# Side-chain swaps in a minibinder against an HTH iclR-type domain-containing protein

Target sequence, possibly one domain of the full protein: MLAQRTRTFLCQIARQARPITYQALAKALDLSPPNTIHQLTTALECLIEEDANAGHPLIATLVVSKGRGGLPARGFFDCARRVGRFDGSLSDPDGAFFYAAEFKLADTFWRRA

Starting minibinder, 76 residues: SEENLTPEERKKAKMKISYGVMNFKVLLRAEKKKPSRKELEKMGKEKIKEIVEILGFEPYMEKKLKKKIKEVIKKQ

In silico complex, binder last:
């Protein structure tokens, strides 16, 4: 249920061509302590798996961490690797290139959904 | 041109091409049933167009992506 609410909200903001932070997203979804960010990251990983299975760009690229220079949390990259969407052999240790490319495709795709 | 690239530009070009190939493989993996040869070629052309437009490709990069996509299709 949280994953579906999260997808619905992220589809709405995709038209704004800008990311949202984990904290702002948790507030927008009215999530309650404790473990608010953990609840959200679990939902986002579900969305990553769904998008990968459907062959769609990862909508979770719209969600970024304030403390990582505007990149998603490490868990995003770990999950993307698990589902075969991120390949560390590309010499992209921080995932910055993968993120930038995937964000462009996801923004375009989910804006029209 | 390709011969005038800095090392950083060459690395970024390789990463763009590799991303395009990976993105196409993800598309193929998501198919519920095995596409025909004709369908594979159409999917490849559409994916190349999308990647080239969204990520910005020079002609030599597009040529390399096309070659690699053809190789992936042949292995299907």
């Amino acid at each position: 249920m949280l994953a579906q609410r999260t997808r619905t909200f992220l589809c709405q903001i995709a038209r704004q061509a800008r990311p949202i932070t984990y904290q702002a997203l948790a507030k927008a979804l009215d999530l309650s302590p404790p473990n608010t960010i953990h609840q959200l990251t679990t939902a986002l990983e579900c969305l990553i798996e769904e998008d990968a299975n459907a062959g769609h760009p990862l909508i979770a690229t719209l969600v970024v961490s304030k403390g990582r220079g505007g990149l998603p949390a490490r868990g995003f990259f770990d999950c993307a690797r698990r589902v075969g969407r991120f390949d560390g052999s590309l010499s992209d240790p921080d995932g910055a290139f993968f993120y930038a490319a995937e964000f462009k495709l996801a923004d375009t795709f989910w804006r029209r959904a | 041109s390709e011969e005038n690239l800095t090392p950083e530009e060459r690395k970024k070009a390789k990463m763009k091409i590799s991303y395009g190939v990976m993105n196409f493989k993800v598309l193929l993996r998501a198919e519920k049933k095995k596409p025909s040869r004709k369908e594979l070629e159409k999917m490849g052309k559409e994916k190349i167009k999308e990647i080239v437009e969204i990520l910005g490709f020079e002609p030599y990069m597009e040529k390399k992506l096309k070659k690699k996509i053809k190789e992936v299709i042949k292995k299907q």

The site on this HTH iclR-type protein included a helical face bearing Phe97, Phe98, Ala101, Glu102, Lys104, Leu105 and Thr108, a loop from Gly84 to Asp92, and a patch around Gly55. The binder met it with two helices. Helix 1 supplied Met15, Lys16, Tyr19 and Val26, among others, and helix 2 supplied Ile54 and Leu55.

All structures and binding effects here came from computation, not measurement. Each mutant was built from, and compared with, the best design so far, called the working design.

## L27I

Leu27, on binder helix 1, had no steady contact with the target. The isoleucine mutant ranked higher and became the working design. Ile27 rested against target Gly55, although binder Leu55 lost contact with target Leu105. Glycine leaves its backbone exposed, and a side chain that branches close to its own helix may have fitted that surface better.

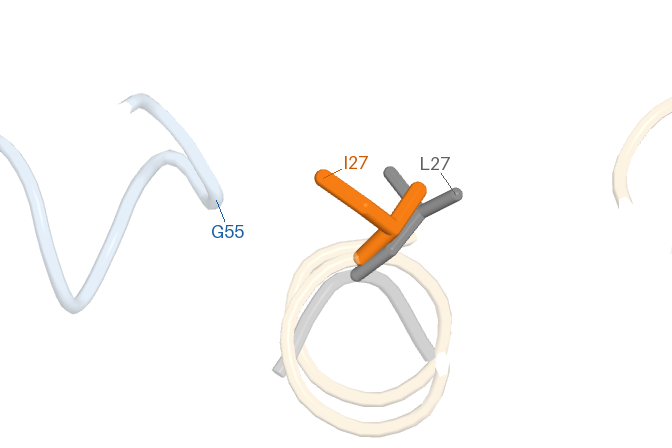
L27I beside target Gly55, with the old side chain gray, the new one orange and target residues blue. These views use one predicted model apiece and draw its polar contacts as dashes; the text goes by what most predictions agree on, which may be fewer bonds.

## I54D

Binder Ile54 lay against target Lys104 and Leu105. With aspartate there, the design ranked far lower and could not be placed reliably on the target. The nearby lysine might have suggested a salt bridge, but stripping water from a carboxylate beside a leucine probably cost too much.

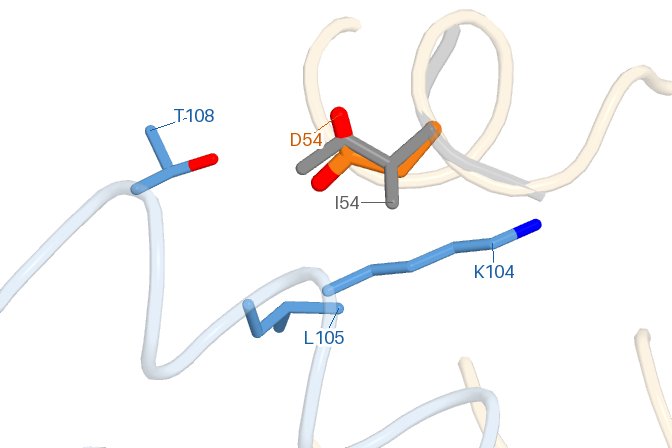
I54D laid onto the earlier design's pose, with target Lys104, Leu105 and Thr108.

## N23Y

Binder Asn23 only brushed target Arg85, Glu102 and Leu105. The swap to tyrosine ranked lower. The ring reached target Pro57 and Leu105, and binder Glu50 also settled against that leucine, so the contacts did not explain the drop.

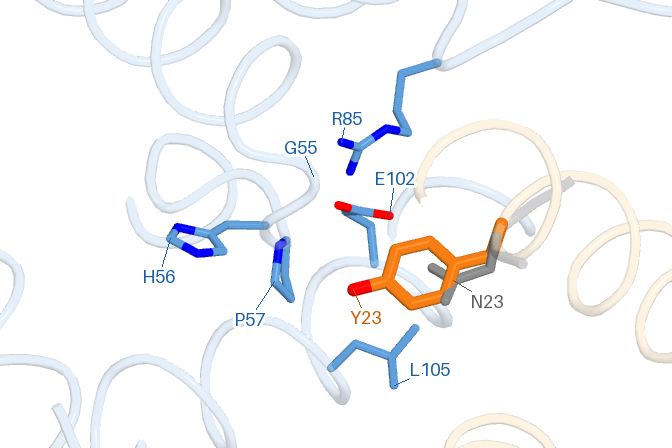
N23Y among target Pro57, Arg85, Glu102 and Leu105.

## K16T and E50Y

Binder Lys16 leaned on target Phe97, while Glu50, on helix 2, grazed target Leu105. Together the swaps ranked far lower. Thr16 still met Phe97, and Tyr50 lay against Leu105 and hydrogen-bonded to its backbone. Binder Leu55 gained target Lys104, but binder Tyr19 lost Phe97. These changes gave no clear cause, and neither swap was tested alone.

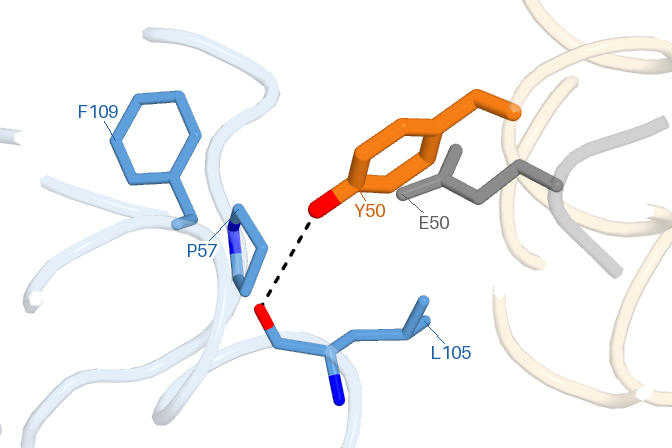
E50Y with target Pro57, Leu105 and Phe109.

## K11G and M22Y

Binder Lys11 made glancing contact with target Ser91, as binder Met22 did with target Arg85 and Asp87. This mutant ranked far below the working design. The binder shifted, Gly11 had no steady partner, Tyr22 merely skimmed Asp87, and binder Tyr19 lost target Phe97. Glycine may have loosened helix 1, or the rigid ring may have fitted poorly against the loop.

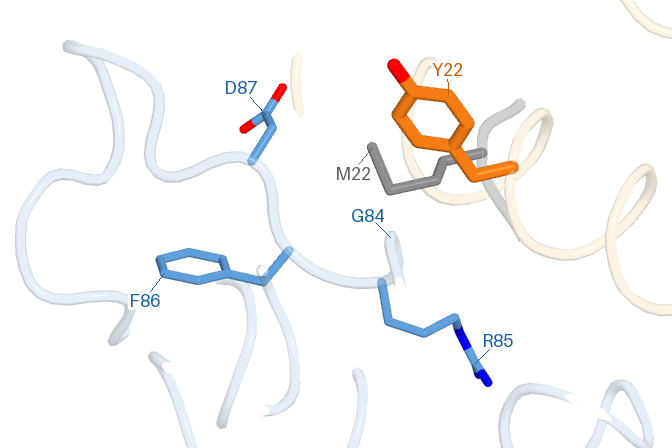
M22Y beside the target stretch from Gly84 to Asp87.

## V26S and E31Q

Binder Val26 sat against target Arg85, and Glu31, in a binder loop, had no steady target contact. The pair ranked higher, and both swaps were kept. Ser26 hydrogen-bonded to Arg85, while Gln31 stayed off the target. Binder Met22 now rested on target Asp87 and binder Leu55 regained target Leu105, though binder Tyr19 lost target Phe97. A hydroxyl suits arginine's polar tip, which could explain the gain, but removing the charge at position 31 may also have helped.

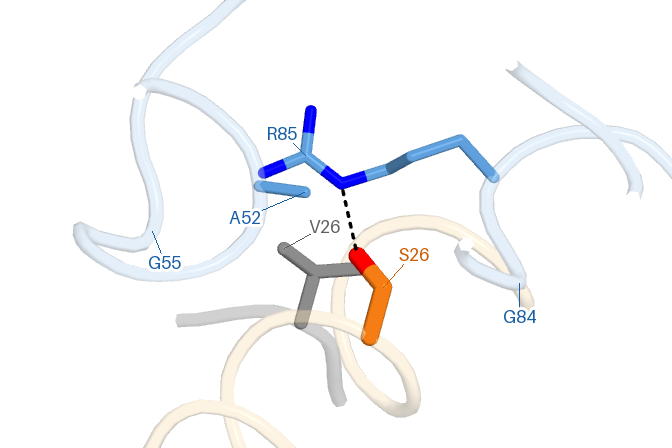
V26S with target Ala52, Gly55, Gly84 and Arg85.

## N23R

Binder Asn23 now lightly touched target Glu102 and Leu105. Arginine left the ranking about the same and was not adopted. It hydrogen-bonded to the backbone of target Gly55 but pressed its positive charge close to target Arg85, which lost its bond to binder Ser26. Other contacts came and went along helix 1, and the gains and losses plausibly cancelled.

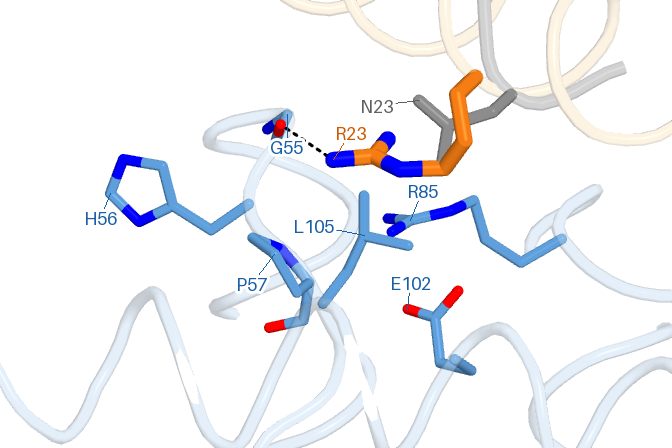
N23R near target Gly55, Arg85, Glu102 and Leu105.

## Y19I and L55W

Binder Tyr19 nestled against target Phe98, Ala101 and Leu105 and hydrogen-bonded to Glu102. Binder Leu55 covered target Ala101, Lys104 and Leu105. Replacing both gave a mutant that ranked far lower, with no dependable bound arrangement. Isoleucine lacks tyrosine's reach and hydroxyl, and tryptophan may have been too bulky, so either could have been responsible.

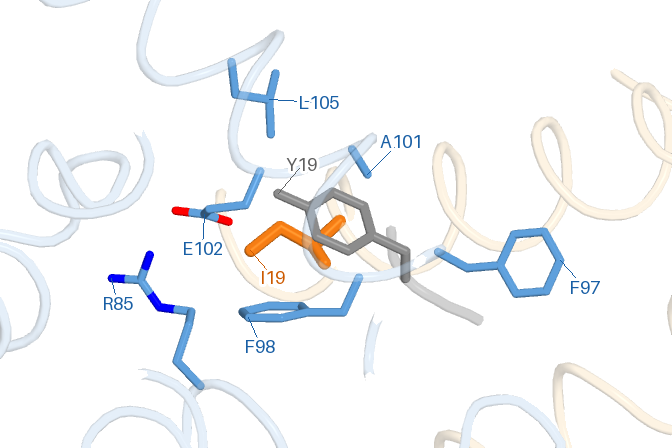
Y19I among target Phe97, Phe98, Ala101, Glu102 and Leu105.

## I54N and E58T

Binder Ile54 touched target Lys104, Leu105 and Thr108, whereas Glu58, in a binder loop, had no steady partner on the target. This mutant ranked higher and took over as the working design. Asn54 stayed against Leu105 and Thr108 and added a hydrogen bond to Thr108, while Thr58 remained unengaged. On helix 1, Tyr19 and Met22 both reached target Leu90, and Met22 also met target Phe98. A neutral amide probably suited this partly polar spot in a way charged aspartate had not, although Thr58 may share the credit.

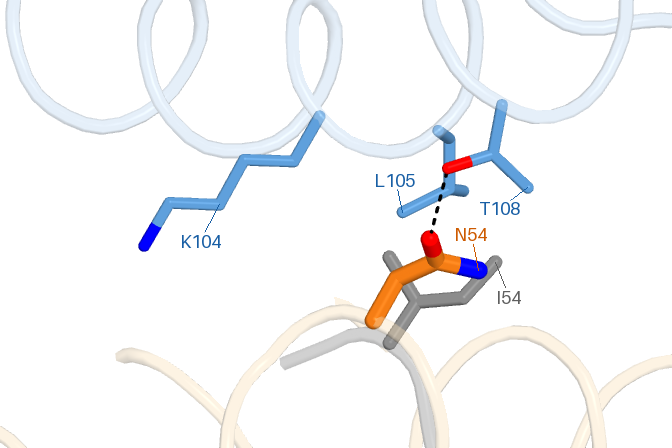
I54N with target Lys104, Leu105 and Thr108.

## Y19R and N54Y

Binder Tyr19 contacted target Leu90, Phe98, Ala101, Glu102 and Leu105, and binder Asn54 held target Leu105 and Thr108. The double swap ranked far lower, and its position on the target was uncertain. Arginine could in principle pair with Glu102, but it likely brought charge into a mostly hydrophobic patch. Trading the small amide at position 54 for a ring may have added to the damage.

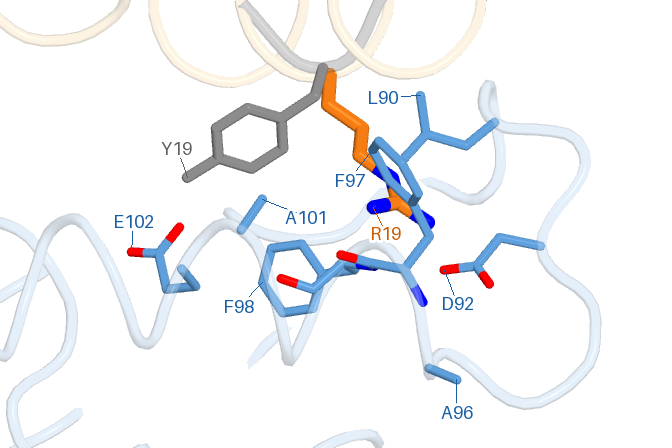
Y19R laid onto the earlier design's pose, with target Leu90, Phe98, Ala101 and Glu102.

## R29Q and L55Q

Binder Arg29 skirted target Gly84 and Asp87, while binder Leu55 lay across target Ala101, Lys104 and Leu105. With glutamine at both positions, the design ranked far lower and yielded no trustworthy complex. Losing leucine's hydrophobic surface was one plausible cause, and losing a positive charge near Asp87 was another.

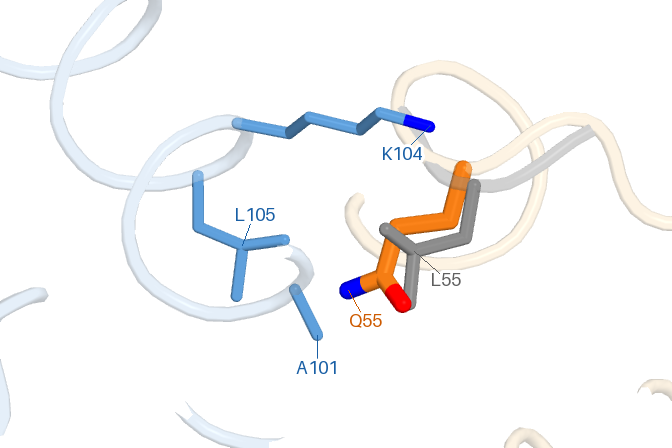
L55Q laid onto the earlier design's pose, with target Ala101, Lys104 and Leu105.

## N54T and L55Q

Binder Asn54 hydrogen-bonded to target Thr108, and its neighbour Leu55 touched target Ala101, Lys104 and Leu105. This combination ranked lower. Thr54 contacted Lys104, Leu105 and Thr108 without that bond. Gln55 bonded to the backbone of Ala101 but gave up Lys104, and binder Tyr19 lost target Leu90. The new hydrogen bond apparently did not repay what asparagine and leucine had provided.

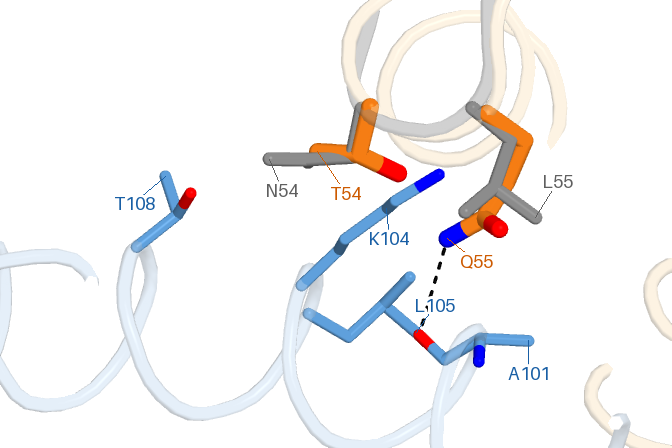
L55Q and N54T against target Ala101, Lys104, Leu105 and Thr108.

## K47F and N54I

Binder Lys47 made no steady target contact, and binder Asn54 engaged target Leu105 and Thr108. Adding phenylalanine while restoring isoleucine ranked lower. Phe47 found no partner, and Ile54 regained target Lys104 but could not hydrogen-bond to Thr108. Binder Tyr19 lost target Leu90, and binder Met22 lost target Phe98. This fitted a preference for asparagine at position 54, though Phe47 may have carried its own cost.

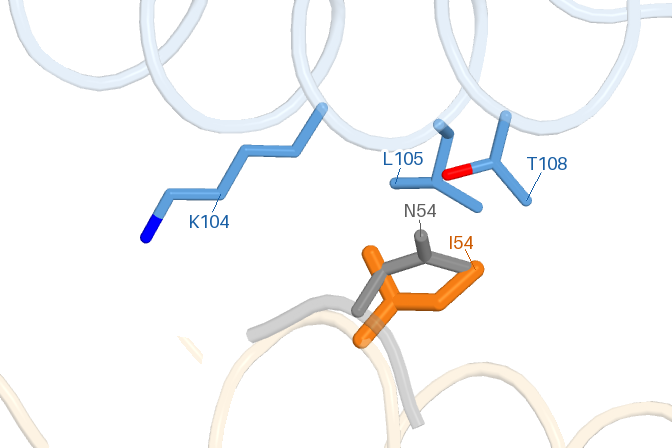
N54I beside target Lys104, Leu105 and Thr108.

## I51F

Ile51, on binder helix 2, rested on target Leu105. This single swap ranked far lower. Phe51 still touched Leu105, but binder Tyr19 and Met22 both lost target Leu90, and Met22 also lost target Phe98. The larger ring may have acted as a wedge, easing helix 1 away from its partners.

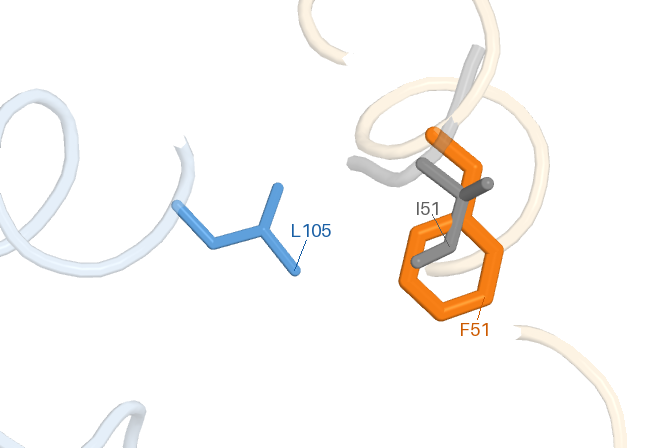
I51F next to target Leu105.

## M22K and L55F

Binder Met22 spanned target Asp87, Leu90 and Phe98, and binder Leu55 met target Ala101, Lys104 and Leu105. The mutant ranked below the working design. Lys22 formed a salt bridge with Asp87 but let go of Leu90 and Phe98, and binder Tyr19 lost Leu90 too. Phe55 kept leucine's partners. An ion pair was probably a poor exchange for hydrophobic contact, although extra bulk at position 55 could also have mattered.

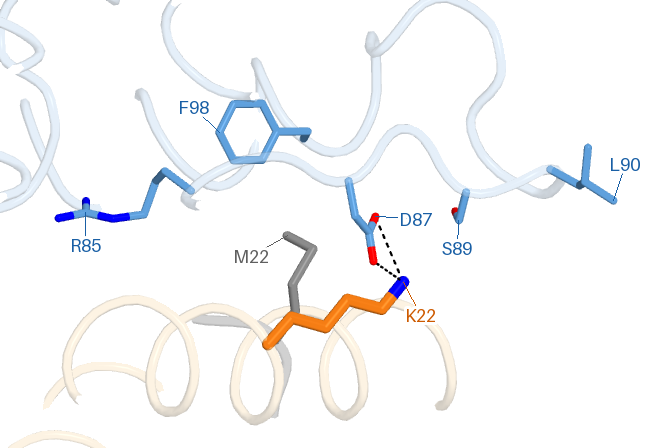
M22K with target Arg85, Asp87, Leu90 and Phe98.

## A30G

Binder Ala30 was just within reach of target Ala52 and Asn53. Without its methyl group, the design ranked lower. Gly30 brushed only Asn53. Binder Tyr19 gained contact with target Glu102, but binder Tyr19, Met22 and Asn54 lost packing against target Leu90, Phe98 and Thr108, respectively. Glycine favors helices less than alanine does, so a less stable helix 1 might explain such distant changes.

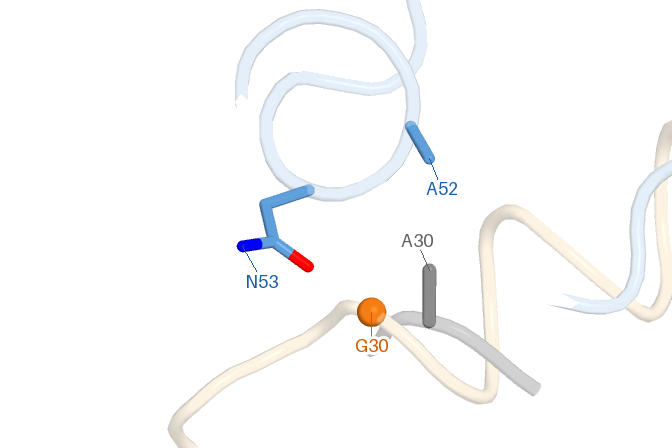
A30G near target Ala52 and Asn53.

## The final design: V26S, L27I, E31Q, I54N and E58T

The best design carried these five swaps and ranked far higher than the start, with a confidently predicted interface.

Final sequence: SEENLTPEERKKAKMKISYGVMNFKSILRAQKKKPSRKELEKMGKEKIKEIVENLGFTPYMEKKLKKKIKEVIKKQ

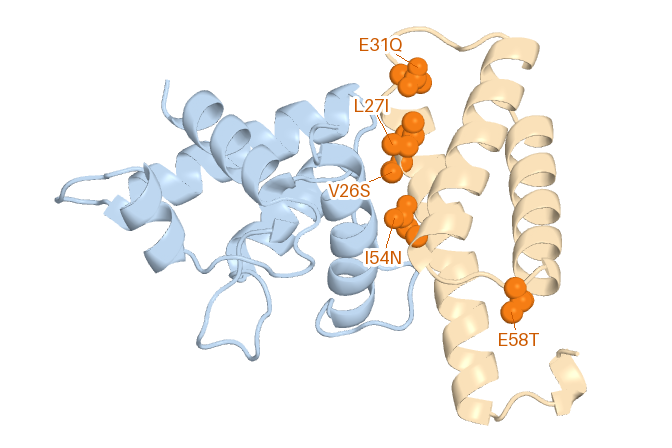
The final complex, with the target pale blue, the binder pale orange and side chains that differ from the start as orange spheres.

## What this target wants from a binder

The predictions favored a hydrophobic centre with neutral hydrogen-bonding groups at its edges. On binder helix 1, that meant tyrosine at position 19, reaching target Glu102, and a flexible nonpolar residue at 22 against target Leu90 and Phe98. Binder Met15 and Lys16 covered target Phe97, and branched Ile27 fitted target Gly55. On helix 2, medium-sized aliphatic residues at 51 and 55 suited target Leu105. At the edges, the favored designs paired binder Ser26 with target Arg85 and binder Asn54 with target Thr108.

Single swaps argued against aspartate at binder position 54, tyrosine at 23, phenylalanine at 51 and glycine at 30. Paired swaps cautioned, less conclusively, against replacing binder Tyr19, Met22 or Leu55. A new hydrogen bond or salt bridge did not guarantee better predicted binding, particularly when established contacts were lost along the way.